# Nanobody design against a bacterial DUF1905 domain-containing protein

Target, a DUF1905 domain-containing protein: MNNKTYEFIAEIKKVPDIDGAYIEFPYDIKQEFGKGRVKVSATFNGESYNGSLVNMGLKNEDGSICYIIGIRKDIRQKINKQVGEKIKVTIKERE

Starting nanobody, numbered sequentially along the chain: EVQLVESGGGVVQPGGSLRLSCVASRITVSTRAMAWYRQTPGNQRDWLATIYVGDYTDYADSVKGRFTVSRDNAKNTVYLQMNSLRPEDTALYYCRDLPRGYWGQGTLVTVSS

Predicted complex (target, then binder):
Amino acid sequence: MNNKTYEFIAEIKKVPDIDGAYIEFPYDIKQEFGKGRVKVSATFNGESYNGSLVNMGLKNEDGSICYIIGIRKDIRQKINKQVGEKIKVTIKERE
Amino acid sequence: EVQLVESGGGVVQPGGSLRLSCVASRITVSTRAMAWYRQTPGNQRDWLATIYVGDYTDYADSVKGRFTVSRDNAKNTVYLQMNSLRPEDTALYYCRDLPRGYWGQGTLVTVSS
């Protein structure tokens, strides 16, 4: 279990053609957690959200895996942020 | 061009089972998250299930325990096994490539006595 808390600024990205959005996780979760999927407790501009870091099939510019976490519409509404805007993200592994 | 072709729909009695297939071309299903949606007339498409890279799966509460998403990488095909079907499962079912947003044409499932 990794007890480290990750804090970073990220842009809200859109899933094409549906009302879905995600945040890119800027670290390698296999290196950080030893897993290919990680359950996490996140905050988005201070608003709490339980989700997972997953591989959707995106790549970073250097060819490495770009891991993501979804950000639901109700959370985006609560923090008054939309696709294209930047938010403060914290992430910690959960059970 | 990317194509997703759904098949396996049909008419089935309540409590029955169907297995839907989604054959992909010009993309490799094992390298991206793939999802199933369904749509009834006059409504938005409802998310049902996703299979992520590494074969992790997630399901909508309405189908959890009854539907199973899987894939066969050798056939470049994604499946939706639907068990314990109910009349409210009647819909047009779509396969989707999540990162790029490609959709198939859909396959119709009708659950009626």

Nothing here has been assayed; every structure and every effect on binding is a model's prediction.

Variant 1. The replacement is Y56E, in CDR2 of the binder, where the tyrosine rests against target G36 and R37. Relative to the baseline, at this point the starting design, Y56E is predicted to make the nanobody a poorer binder. The model cannot place the variant reliably on the target. Glutamate could in principle pair with arginine, but that possibility seems not to make up for a flat ring lying against the glycine and arginine. The baseline is kept.

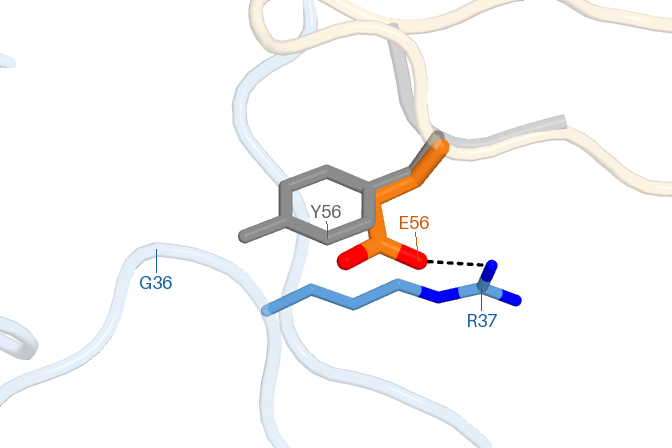
Y56E beside target G36 and R37, with the old side chain in gray, the new one in orange and target residues in blue. Dashes in these pictures mark polar contacts in a single prediction; only those that persist from model to model count as bonds in the text.

Variant 2. R32K + V53W + Y56V alters CDR1 and CDR2. Binder R32 grazes target M56 and G57, binder V53 lies against target N55 and forms a backbone hydrogen bond with it, and binder Y56 covers target G36 and R37. With these replacements in place, the binder is predicted to underperform the baseline by a wide margin. No dependable binding geometry emerges. Tryptophan may crowd the backbone pairing, and valine offers less surface than tyrosine, but the effects cannot be separated. None is retained.

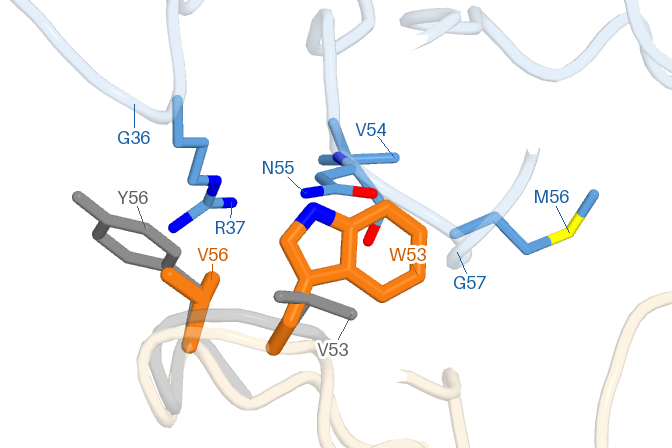
V53W and Y56V, laid onto the earlier design's pose, with target G36, R37, V54, N55, M56 and G57.

Variant 3. Y56L puts a branched aliphatic side chain in place of the binder ring that meets target G36 and R37. The model reports severely impaired binding. It also leaves the variant's position on the target uncertain. Leucine is hydrophobic but not flat, so the result suggests that nonpolar character alone is insufficient here. The tyrosine stays.

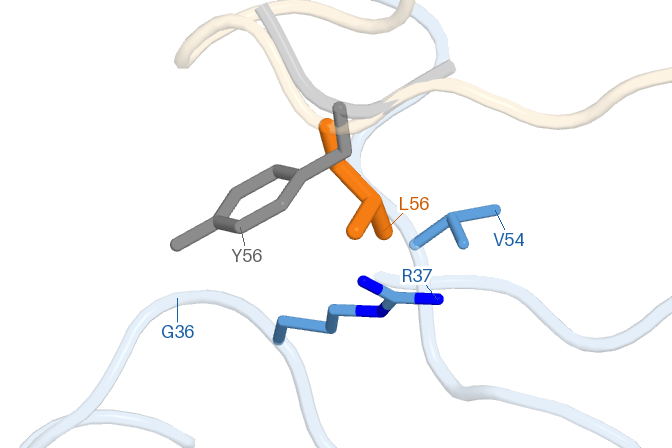
Y56L with target G36, R37 and V54.

Variant 4. P99Y changes a CDR3 proline that sits against target M56. With P99Y, the binder is expected to hold the target much less tightly. The modelled complex is too uncertain to supply new contacts. Proline restricts the backbone and presents a compact nonpolar ring, so tyrosine may both loosen the loop and prove too bulky beside the methionine. The proline stays.

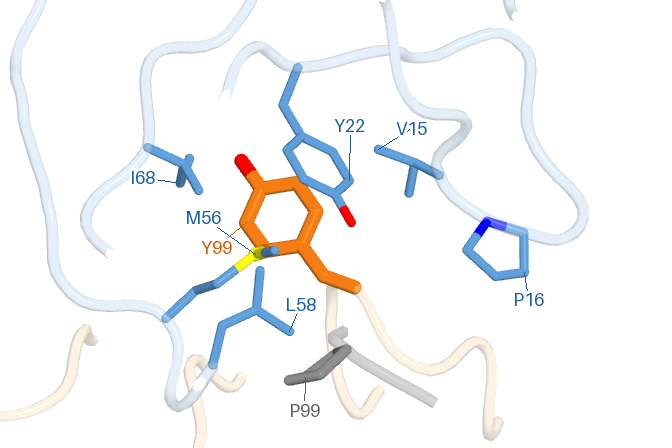
P99Y with target V15, P16, Y22, M56, L58 and I68.

Variant 5. Next is R32T, in CDR1, where the arginine makes only glancing contact with target M56 and G57. The resulting nanobody is computed to be a tighter binder than the baseline. Threonine touches the same residues just as lightly, so the contacts do not explain the gain. One possibility is that a short, uncharged side chain is easier to accommodate at this edge than a long, flexible cation. R32T enters the baseline.

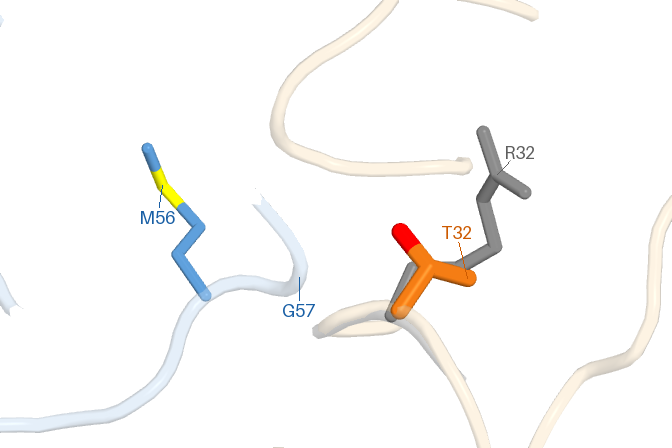
R32T with target M56 and G57.

Variant 6. Y56H substitutes a smaller, more polar ring for the binder tyrosine lying on target G36 and R37. Relative to the baseline, Y56H makes the nanobody a poorer binder in the prediction. Histidine hydrogen-bonds to target R37 and touches both R37 and V54, but no longer covers G36. The new hydrogen bond apparently does not repay the loss of tyrosine's broader face. The baseline is unchanged.

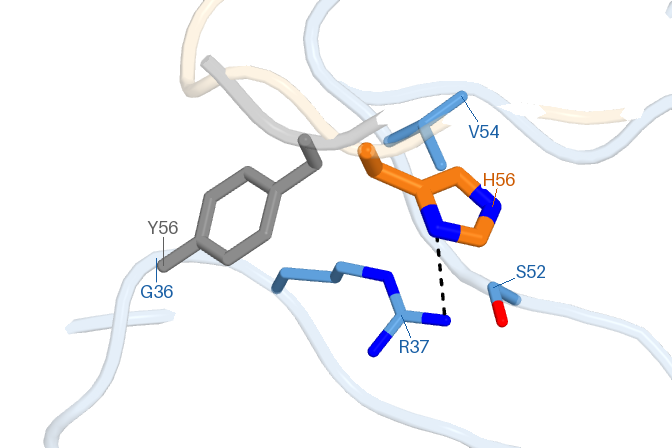
Y56H with target G36, R37, S52 and V54.

Variant 7. T31E + Y52L + Y56F changes a CDR1 residue that brushes target G57, the CDR2 tyrosine against target V54, and the CDR2 tyrosine against target G36 and R37. With this set in place, the binder is predicted to fall far short of the baseline. The model finds no convincing way to dock it. Phenylalanine keeps the ring at binder position 56, but the accompanying replacements prevent any conclusion about whether the hydroxyl matters. The set is discarded.

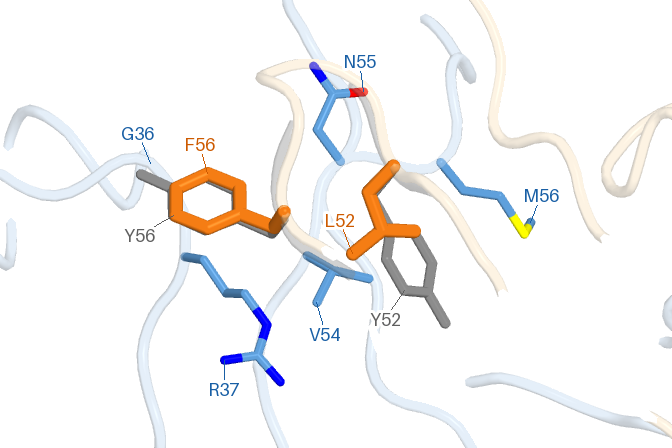
Y52L and Y56F with target G36, R37, V54, N55 and M56.

Variant 8. T31W + Y56D + R96L involves all three CDRs. Binder T31 grazes target G57 and binder Y56 meets target G36 and R37, while binder R96 hydrogen-bonds to the backbone of target P16 and leans on I18. The model's result is greatly impaired binding. Tryptophan still only grazes target G57, aspartate touches R37 but not G36, and leucine retains I18 but has no side-chain donor for P16. The lost ring and the lost hydrogen bond are both plausible causes, though neither is isolated. The baseline stands.

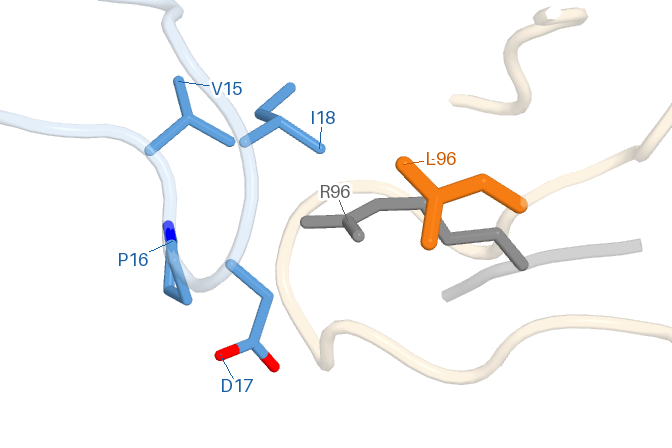
R96L with target V15, P16, D17 and I18.

Variant 9. R96D reverses the charge of the CDR3 residue that bonds to the backbone of target P16 and contacts I18. With R96D, the binder is predicted to grip the target far less tightly. Its placement becomes unreliable. Aspartate is short, cannot donate a hydrogen bond to a backbone carbonyl, and may be repelled by nearby target D17. Taken with variant 8, this suggests that the site favors a long hydrogen-bond donor. The arginine stays.

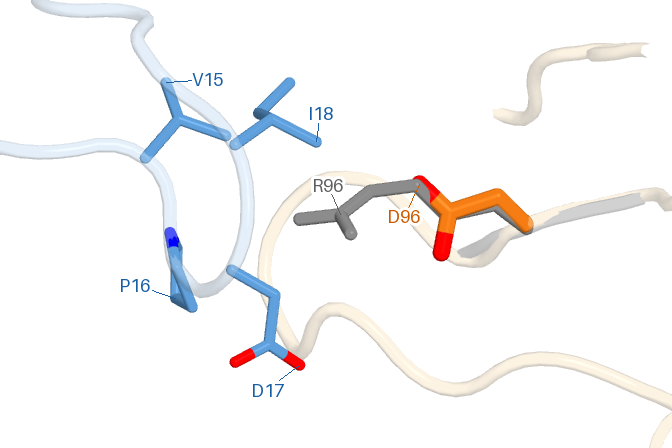
R96D, laid onto the earlier design's pose, with target V15, P16, D17 and I18.

Variant 10. S30E + T31D + T32R is confined to CDR1. Binder S30 has no persistent contact with the target, T31 skims target G57, and T32 skims target M56 and G57. The resulting nanobody is modelled as a looser binder than the baseline. Its contacts at these positions are essentially the same and offer no explanation. Restoring arginine undoes the gain-producing replacement of variant 5 and may contribute, but the added acidic residues could also matter. Nothing is carried forward.

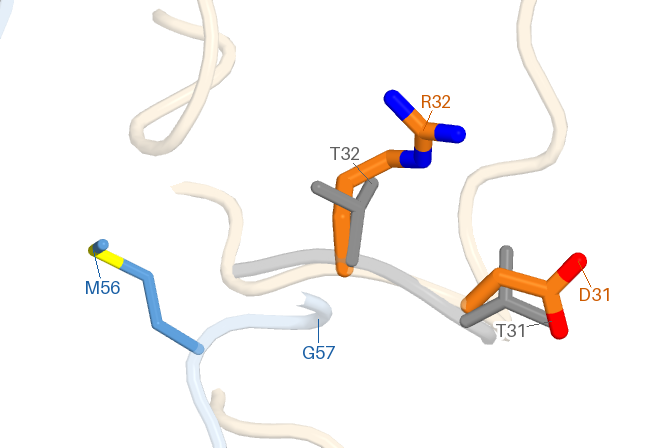
T32R and T31D with target M56 and G57.

Variant 11. Y56L returns, now in a binder carrying T32, and again removes the ring from target G36 and R37. Relative to the baseline, it is predicted to make the nanobody a much poorer binder. This time the model does place the leucine, against target R37 and V54 but away from G36. Histidine shifts in the same way in variant 6, supporting the inference that touching V54 is no substitute for tyrosine's fit over G36 and R37. The tyrosine is kept.

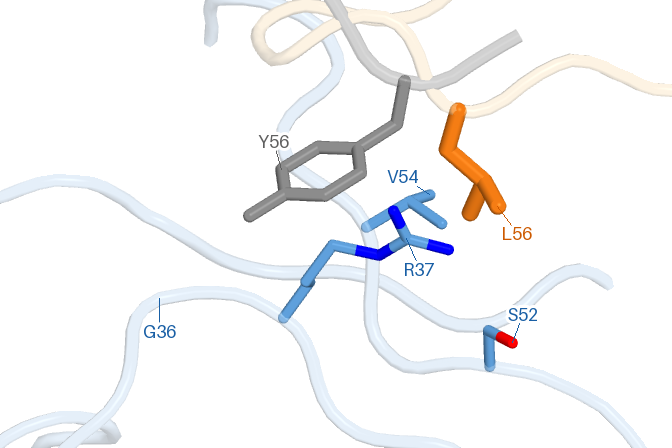
Y56L with target G36, R37, S52 and V54.

Variant 12. G101A adds a methyl group to a CDR3 residue that makes only faint contact with target D17. With G101A in place, the binder is predicted to outperform the baseline. Alanine settles against target P16 and D17. The methyl probably fills a small gap beside this target loop, and replacing glycine may also reduce the flexibility of CDR3. G101A joins R32T in the baseline.

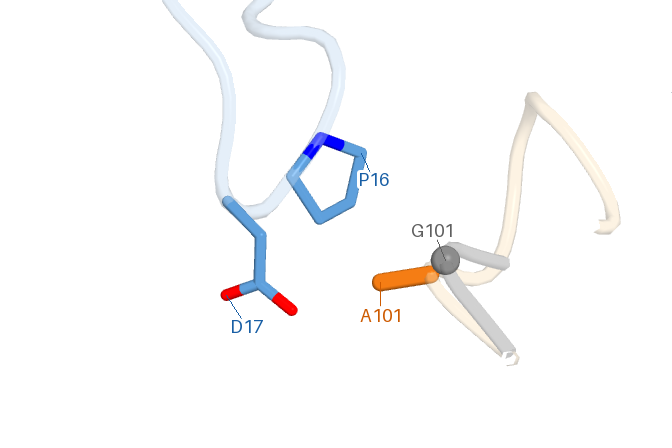
G101A with target P16 and D17.

Variant 13. Y52V shortens a CDR2 side chain that, in the current baseline, spans target V54 and M56. The model indicates impaired binding. Valine keeps the contact with target V54 but loses M56. It is suitably nonpolar, yet probably too small to cover the whole hydrophobic patch. The baseline keeps Y52.

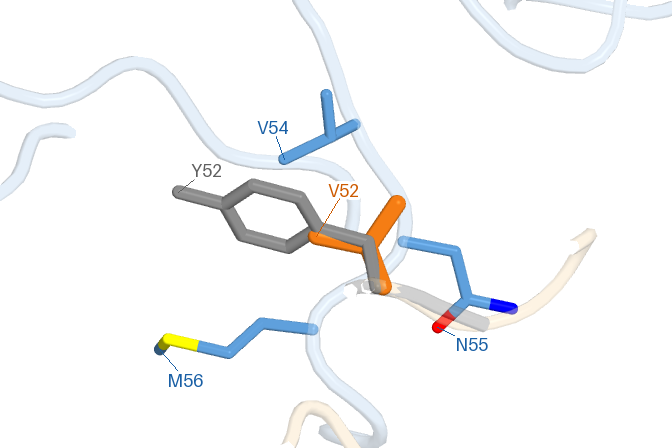
Y52V with target V54, N55 and M56.

Variant 14. S30E + T31K + D58Y combines changes in CDR1 and CDR2. Binder S30 and D58 make no lasting contact with the target, and T31 just reaches target G57. With these replacements, the binder is expected to hold the target more tightly. Binder E30 remains out of contact and K31 remains marginal, but Y58 hydrogen-bonds to target R37 and S52. Elsewhere, binder T32 gains a hydrogen bond to the backbone of target M56, while binder A101 loses contact with target P16. Tyrosine's longer reach to new polar partners is a likely source of the gain, although D58Y is not tested alone. All three replacements enter the baseline.

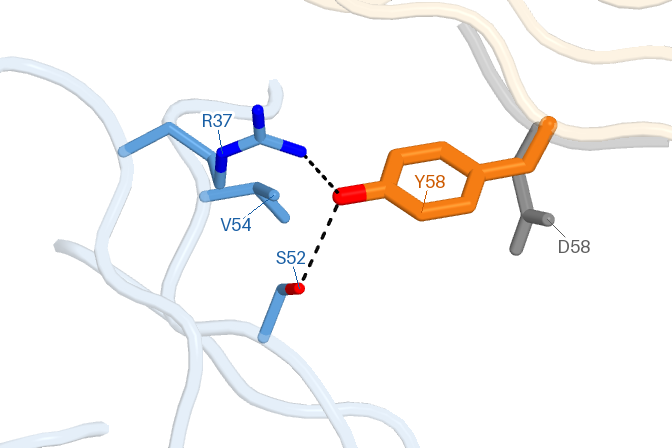
D58Y with target R37, S52 and V54.

Variant 15. The replacement under evaluation is Y52N, at the binder ring that covers target V54 and M56. The resulting nanobody is predicted to be a far looser binder than the baseline. The model no longer settles on a trustworthy arrangement. Asparagine is both small and polar, so it probably gives up even the hydrophobic contact that valine preserves in variant 13. Y52 is retained.

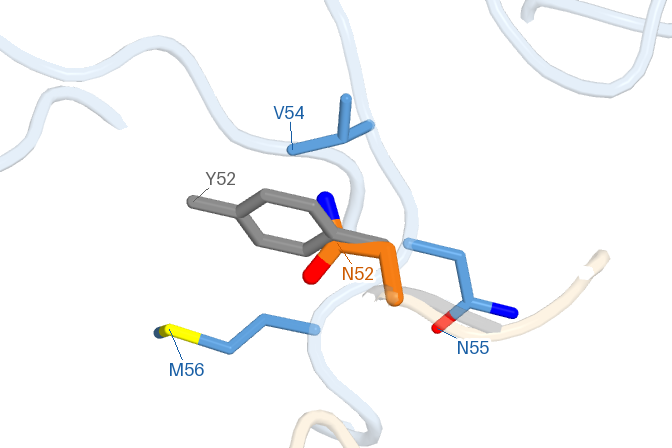
Y52N, laid onto the earlier design's pose, with target V54, N55 and M56.

Variant 16. E30R + T32R + Y58D changes one binder residue that is clear of the target and two that form hydrogen bonds: T32 with the backbone of target M56, and Y58 with target R37 and S52. Relative to the baseline, the set makes the nanobody a much poorer binder in the model. Binder R30 and D58 find no stable partner, R32 merely brushes target M56 and G57, and binder Y52 slips off target M56. The lost hydrogen bonds plausibly account for much of the decline, but the share of each replacement is unknown. The baseline is kept.

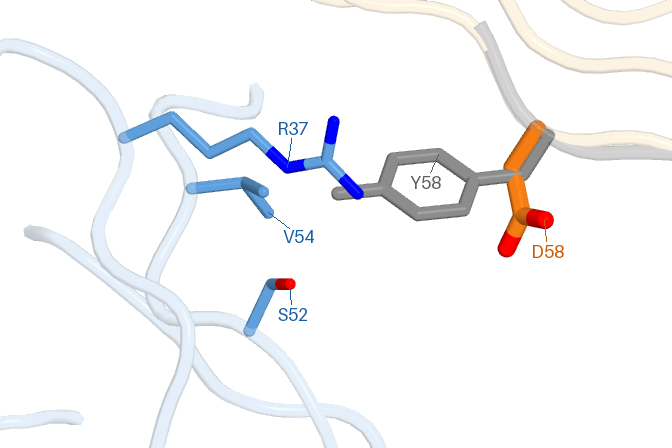
Y58D with target R37, S52 and V54.

The best design overall is variant 14, which carries S30E + T31K + R32T + D58Y + G101A. It is predicted to bind far better than the starting nanobody, and its interface is modelled with confidence.

Final sequence: EVQLVESGGGVVQPGGSLRLSCVASRITVEKTAMAWYRQTPGNQRDWLATIYVGDYTYYADSVKGRFTVSRDNAKNTVYLQMNSLRPEDTALYYCRDLPRAYWGQGTLVTVSS

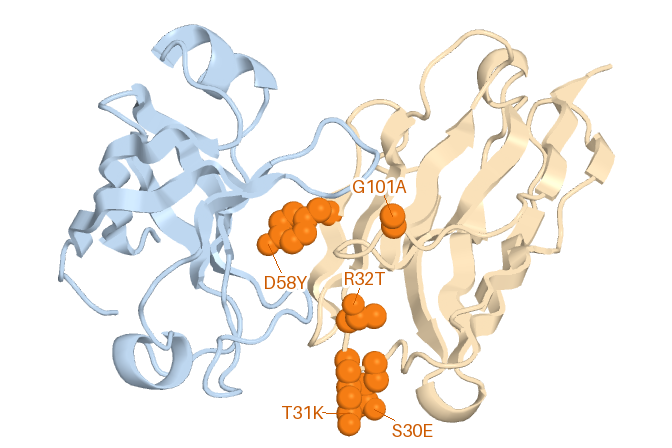
The whole final complex, with the target in pale blue, the binder in pale orange and side chains that differ from the start as orange spheres.

The predictions favor a binder that pairs with the backbone of the target loop at N55 and M56 and surrounds the methionine with nonpolar surface. Binder V53 and A33 supply the backbone pairing, joined by a hydrogen bond from T32, while Y52, L98 and P99 gather around target M56. Binder position 52 favors a large aromatic side chain that also covers target V54, position 99 favors proline over tyrosine, and position 32 favors threonine over arginine.

Around target R37, the favored residues are tyrosines: binder Y56 lies over target G36 and R37, and binder Y58, with less direct support, bonds to target R37 and S52. Along the target loop from V15 to I18, the model favors arginine at binder position 96 to reach the P16 backbone and alanine at 101 beside D17. Binder L98 meets target V15, and framework residues Y37 and W103 rest against target I18. Binder positions 30 and 31 contribute little direct contact and show no clear preference. The predictions argue against smaller side chains at binder positions 52 and 56, a bulky ring at 99, and an acidic residue at 56 or 96, even where, as at 56, a neighboring target arginine seems to invite one.